# Fitting a nanobody to ribosomal protein uL23

This site on bacterial large ribosomal subunit protein uL23 posed a mixed chemical problem. Greasy helical side chains lay beside loops carrying charges and exposed backbone, so a binder had to cover hydrophobic surface without leaving polar groups unpartnered. Nothing here was measured: structures and outcomes alike were computed.

Target: MKKTVFEIIRRPIVTEKSNYLSSYHNQYVFEVDKRATKTAIREAIETIFDVKVDRVNTMLVPAKQSRNLRNRQMRTRSSAYKKAIVTLAEGERIPIFEGVE

Starting nanobody: EVQLVESGGGLVQPGGSLTLSCAASGFTFSTASFAWYRQAPGKKRELVAGITSVGFTLYADSVKGRFTISRDNAKNSVYLQMNSLRAEDTAVYYCAAELRRRDSRDKELYWGQGTLVTVSS

Backbone model:
């Protein structure tokens, strides 16, 4: 069963670091489905943004946990997720992510 | 000729709401991506929200949960619903269309004239 592009690409990750990557390194960061392959991520990004992708790097960002002070149980502060750093081919841009300057 | 015409700006009190509209013409609307940018006096223009041709949306952190971008392909229009407005949202708001040049992979942004939003007591 094939997943849709929205099931593969969850959301862009927009932080000071990700803004730096897009502005200076033509790299864009996304939260993606944990089961997505690099090939599926490439195809999804190319479809969503109409761009050519040079490289995809992925990593699993572990869940954050904290101690519940009331009962000393561990709880998840945030879910683990898969992050993708997408490098576009030379000359490709996603101008709507290029904010300023 | 590409035209983007913003409307809906005005004076509003803090905590209020406005809806901005962007009417597009001169290109195929359904295949284009759009964004709202804003520029406050003395500041650089910054991205507020974007929406791609397939409906993927993105938001600046400062507006997440308060602003909603949408598009209506039948009306060739893009909207920005702005809720819980703050003084910091005071700016000229610009609609931008992301289009690919013919015979090129290059993408360019085309800009409207802007609409002023003032959030003041």

Numbering is sequential along each chain, with no antibody scheme. Each design was built on the best one so far, called the template.

## CDR3 and the hydrophobic patch under CDR2

As for R100T/L109K, the binder was predicted to end up binding far worse. In CDR3, Arg100 had made a salt bridge and a backbone hydrogen bond to target Asp50, while Leu109 had rested on target Pro95. The variant could not be placed reliably. Threonine lacks arginine's charge and reach, and lysine brings charge to a nonpolar contact, so either change could have been responsible.

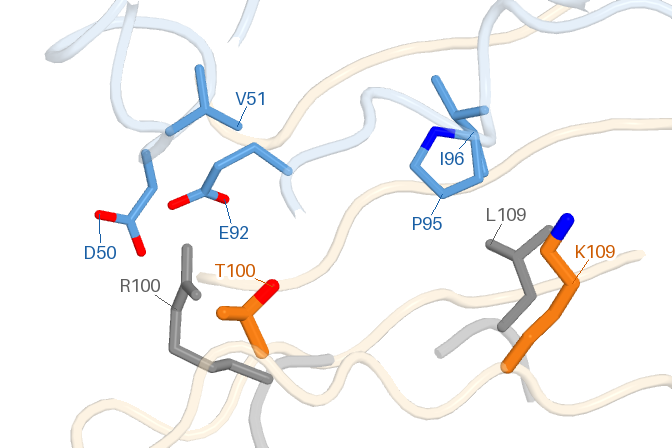
R100T/L109K near target Asp50 and Pro95, with old side chains gray, new ones orange and target residues blue. Dashes in these pictures mark polar contacts in a single prediction; the description keeps to bonds found in a majority of the models.

Binding-wise, the F56M/E98F variant was severely impaired in the prediction. Phe56 of CDR2 had sat among target Phe6, Ile9, Pro12, Ile48 and Phe49. Glu98 of CDR3 had touched target Pro95 and hydrogen-bonded to the Ile96 backbone. No convincing complex emerged, perhaps because methionine lacks a flat ring and phenylalanine cannot supply that hydrogen bond.

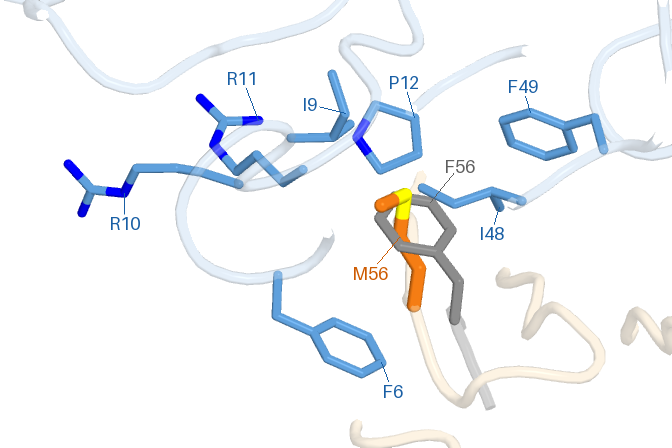
F56M among target Phe6, Ile9, Pro12, Ile48 and Phe49.

Predicted affinity after E98D/L109G stood below that of the template, with no dependable binding geometry. Aspartate kept the charge of binder Glu98 but may have been too short to reach the target's Ile96 backbone. Glycine left no side chain to cover target Pro95.

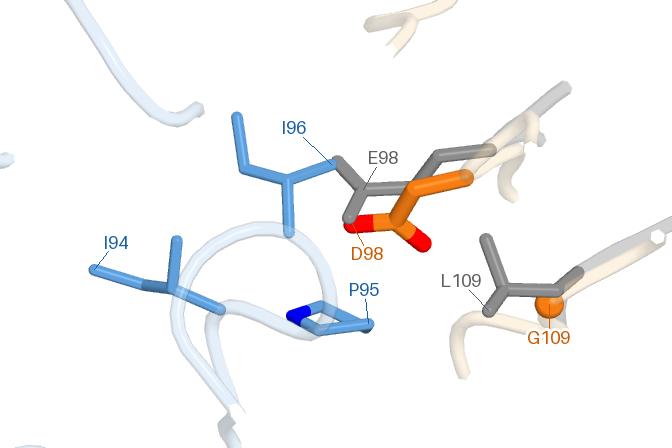
E98D/L109G beside target Pro95 and Ile96.

## Around target Ile96 and the Glu92 edge

The model suggested that A35W/L58V left affinity about where it was. Trp35 in CDR1 reached target Pro95 as well as Ile96, which alanine had already touched. CDR2 position 58 traded target Phe97 for Pro12 and Ile96, and binder Leu47 also met Ile96. Meanwhile, binder Glu98 lost its hydrogen bond, and Lys107 and Leu109 came off target Pro95. Gains and losses plausibly cancelled, and the template stayed.

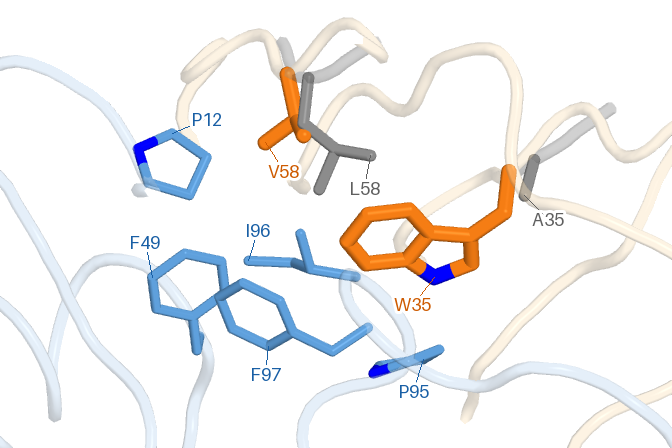
A35W/L58V with target Pro12, Pro95, Ile96 and Phe97.

As for T57I/R105K, the binder was expected to bind about as well as before. Neither side chain at CDR2 position 57 had a lasting target contact. Arg105 in CDR3 had paired with target Glu92, whereas lysine only grazed Gly91, and binder Lys44 lost touch with target Glu101. The salt bridge therefore looked dispensable, as exposed ones often are. Neither change was kept.

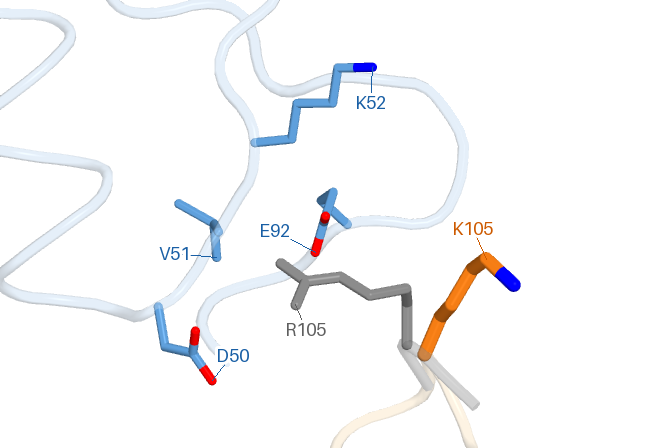
R105K near target Asp50, Lys52 and Glu92.

## CDR2 positions 56 and 58

In modelled binding, the F56Y/L99I variant was improved, and it became the template. Tyr56 retained target Phe6, Ile9, Ile48 and Phe49, though not Pro12, while framework Trp111 picked up target Gly99. CDR3 position 99 had no persistent contact before or after. Tyrosine preserved the ring while adding a polar tip, but the contacts did not reveal which change helped.

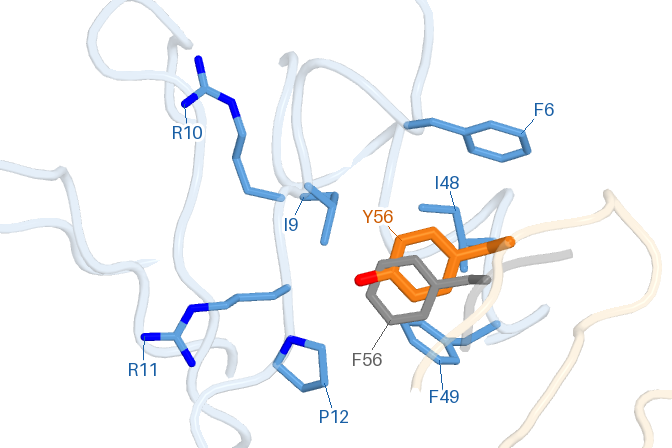
F56Y against target Phe6, Ile9, Ile48 and Phe49.

Computed affinity after Y56N/E98M stood far below that of the template, and the binder found no trustworthy position. Small, polar asparagine was probably a poor substitute for a ring lying against target Phe6 and Phe49. Methionine also could not reproduce the hydrogen bond from binder Glu98 to the target's Ile96 backbone.

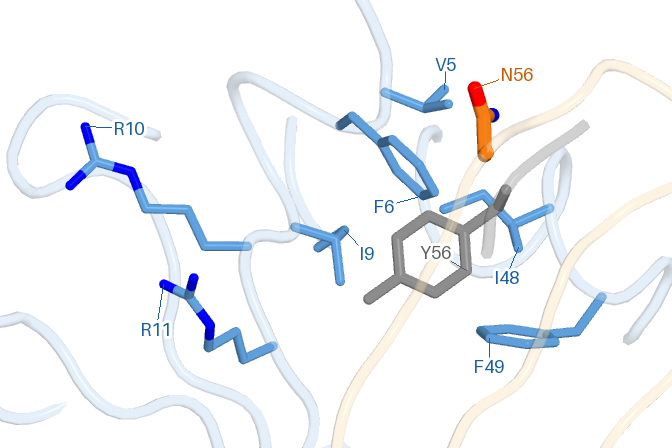
Y56N facing target Phe6, Ile9, Ile48 and Phe49.

The model suggested that F34L/L58M left affinity higher than before, and both changes were carried forward. In the template, binder Leu58 had touched target Pro12 and Phe97. Met58 held those and added Phe49 and Ile96, perhaps because its unbranched chain could bend between them. Leu34 in CDR1 just brushed target Ile96, where phenylalanine had made no regular contact. Binder Leu47 gained target Ile96, while binder Tyr37 lost target Val100. Neither change was tested alone.

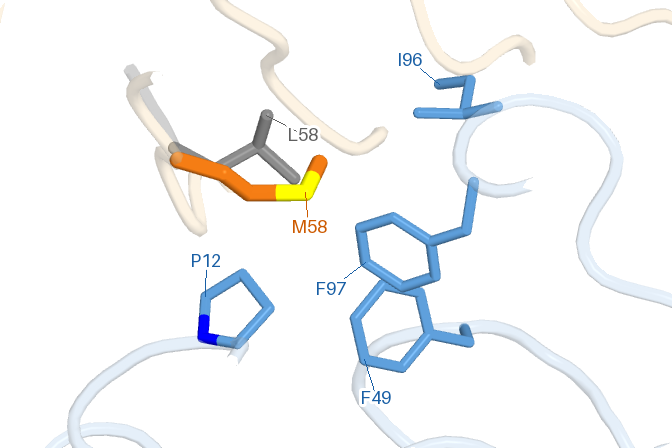
L58M among target Pro12, Phe49, Ile96 and Phe97.

## The CDR2 tip and target Phe6

As for L34Y/G55W, the binder ended up with weaker predicted binding. Like their predecessors, Tyr34 only skimmed target Ile96 and Trp55 in CDR2 only skimmed target Phe6. Elsewhere, binder Leu47 left target Ile96, binder Val54 left target Phe6, and binder Thr52 lost a hydrogen bond to the target's Ile48 backbone. The added bulk may have displaced these neighbours, outweighing a new hydrogen bond from binder Tyr37 to the target's Gly99 backbone.

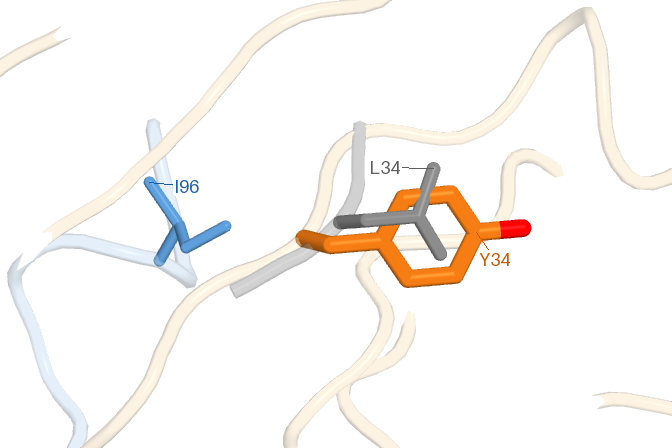
L34Y beside target Ile96.

Binding-wise, the V54H/L109M variant was computed to be heavily impaired. Binder Val54 had nestled against target Phe6 and Ile48; histidine instead hydrogen-bonded to the Thr47 backbone. Met109 kept target Pro95 but dropped the Ile96 contact that leucine made in this template. The binder's Leu47 packing and Thr52 hydrogen bond also vanished, as did its Arg45 salt bridge to target Glu101. The new polar contact apparently could not repay these losses.

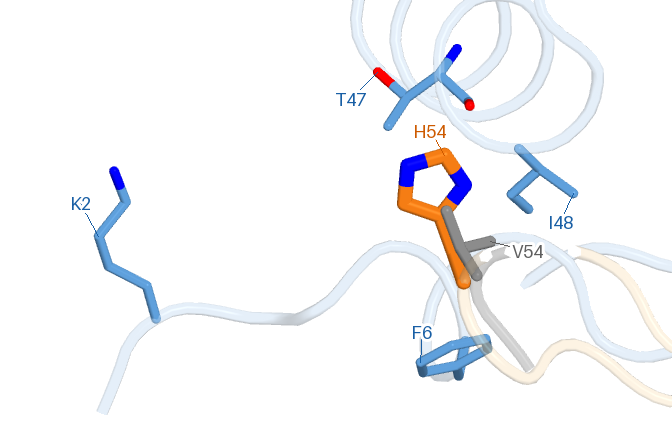
V54H near target Phe6, Thr47 and Ile48.

Expected affinity after Y56R/L109A fell far below that of the template. Binder Tyr56 had by now added a hydrogen bond to the target's Ile9 backbone alongside its packing. Arginine would have put charge into that greasy patch, and alanine would have covered less of target Pro95 and Ile96. Both explanations remained inferences, since the variant's placement was uncertain.

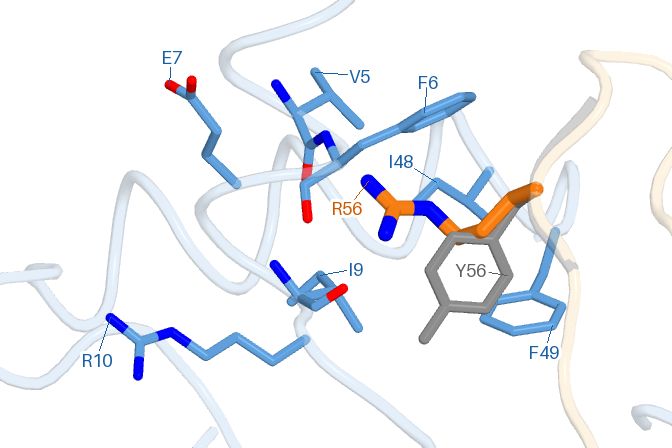
Y56R laid onto the earlier design's pose, near target Phe6, Ile9 and Phe49.

The model suggested that Y56M/K107R left affinity much lower than before, with no settled arrangement of the complex. Methionine removed both the ring and the hydroxyl of binder Tyr56. Lys107 in CDR3 had hydrogen-bonded to the backbone of target Phe49 and Asp50, lain against Pro95, and bonded to Arg93 through its own backbone. Arginine's broad head may not have fitted where lysine's compact tip did.

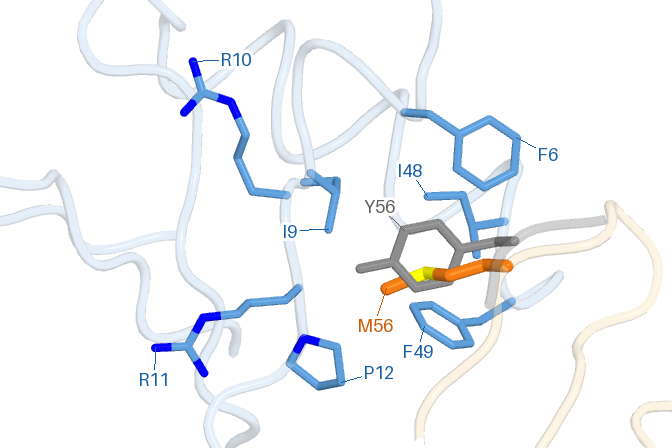
Y56M among target Phe6, Ile9, Ile48 and Phe49.

## CDR1 against target Ile96

As for A35M/E108D, the binder was predicted to bind better, and this design became the template. Met35 touched target Ile96, as alanine had, possibly filling the space more fully. Asp108 in CDR3 lightly met target Arg93, whereas glutamate had no stable partner. Binder Arg45 exchanged its salt bridge with target Glu101 for a hydrogen bond to the Gly99 backbone. These modest shifts did not single out a cause.

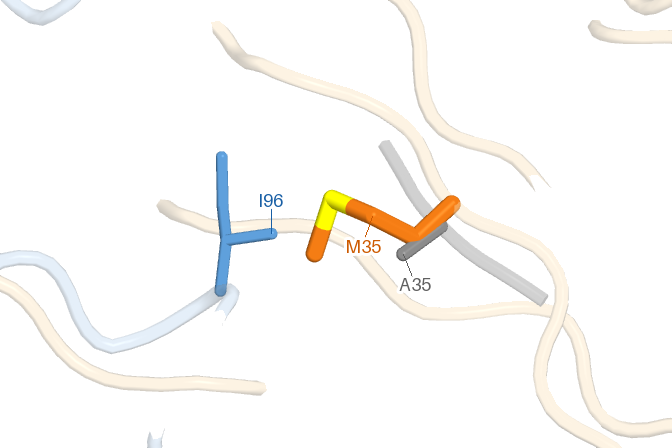
A35M against target Ile96.

## Along target Ile48, Phe49 and Asp50

In predicted binding, the T52Q/R100K variant was badly impaired and had no well-defined pose. Thr52 in CDR2 had leaned on target Phe49, where the longer, more polar glutamine may have fitted poorly. Lysine preserved the charge of binder Arg100, but perhaps not its ability to engage both the side chain and the backbone of target Asp50.

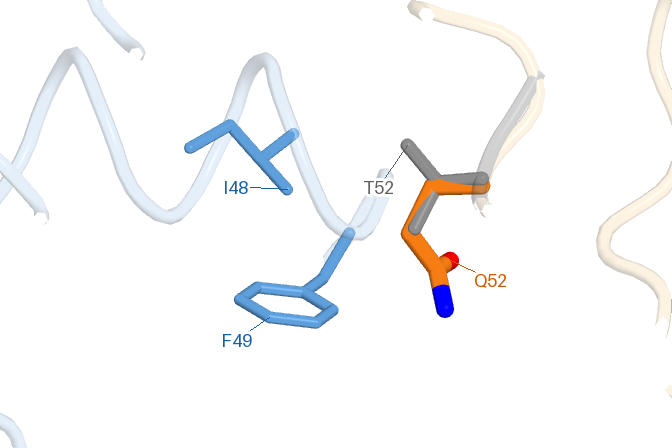
T52Q beside target Ile48 and Phe49.

Modelled affinity after V54E/K107R stood far below that of the template, and the binder sat differently. Glu54 made no lasting contact, whereas valine had covered target Phe6 and Ile48. Arg107 lay against target Lys2, Val5 and Glu43, forming a salt bridge with Glu43 and a hydrogen bond to the Lys3 backbone, but close to the like charge of Lys2. These new contacts probably reflected the loss of the original fit.

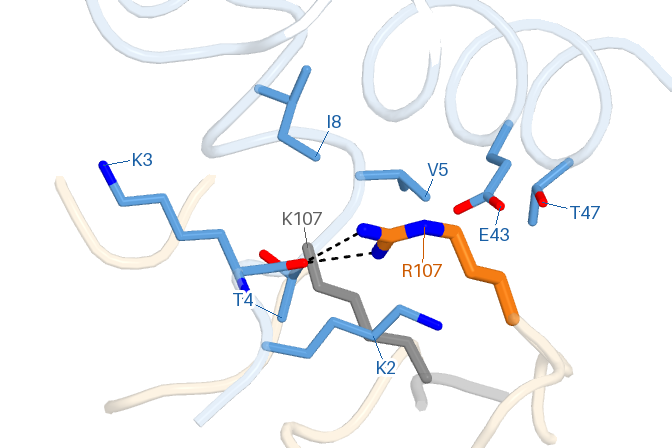
K107R with the old binder laid onto the new pose, near target Lys2, Lys3, Val5 and Glu43.

The model suggested that V54G/K107R left affinity far lower than before, without a credible docked structure. Glycine removed the binder's side chain from target Phe6 and Ile48, and arginine again replaced the lysine that had bonded to the target's Phe49 and Asp50 backbone. Every design containing K107R fared poorly, but each also altered a hydrophobic CDR2 contact, so the blame could not be divided.

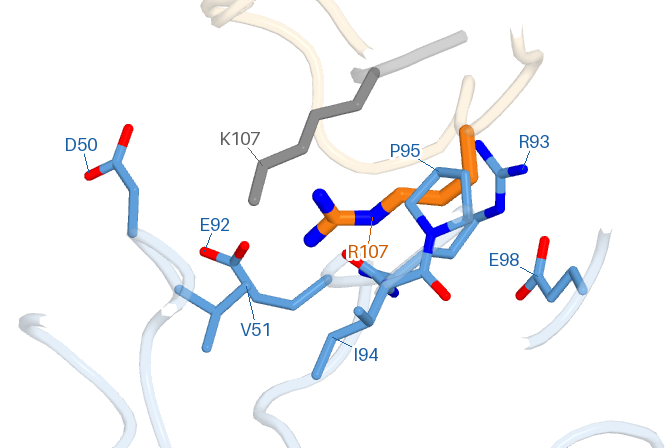
K107R laid onto the earlier design's pose, near target Asp50, Arg93 and Pro95.

## The whole interface

The best design was the A35M/E108D variant, which carried F34L/A35M/F56Y/L58M/L99I/E108D relative to the start. It was predicted to bind far better than the starting nanobody, with moderate confidence in its interface.

Final nanobody: EVQLVESGGGLVQPGGSLTLSCAASGFTFSTASLMWYRQAPGKKRELVAGITSVGYTMYADSVKGRFTISRDNAKNSVYLQMNSLRAEDTAVYYCAAEIRRRDSRDKDLYWGQGTLVTVSS

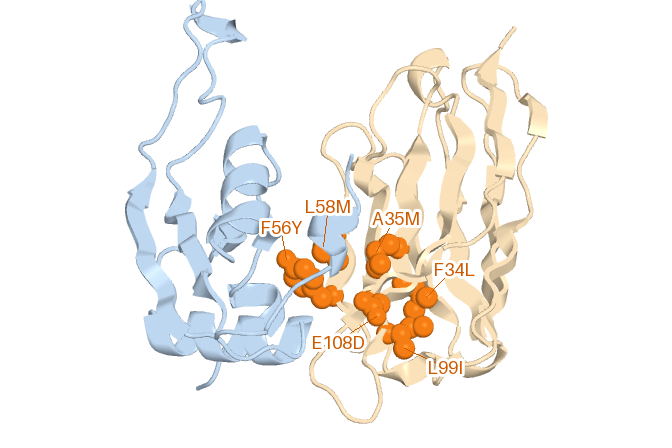
The whole final complex, with the target pale blue, the binder pale orange and side chains that differ from the start as orange spheres.

The predictions favored a hydrophobic CDR2 face on the binder: valine at 54 against target Phe6 and Ile48, an aromatic ring at 56 among Phe6, Ile9, Ile48 and Phe49, and flexible methionine at 58 spanning Pro12, Phe49, Ile96 and Phe97. Binder Met35, Leu47 and Leu109 completed the cover over the target's Pro95 to Phe97 stretch.

They also favored polar CDR3 side chains of the right length and shape to meet target backbone: binder Glu98 for Ile96, Arg100 for Asp50, and Lys107 for Phe49 and Asp50. The salt bridge from binder Arg105 seemed more negotiable.

Because changes came in pairs, these preferences were inferred rather than isolated. The predictions argued against losing the ring at binder position 56, putting polar residues or glycine at 54, adding bulk at 34 and 55 together, and replacing Leu109. Even charge-preserving swaps at 98, 100 and 107 appeared only in designs expected to bind worse.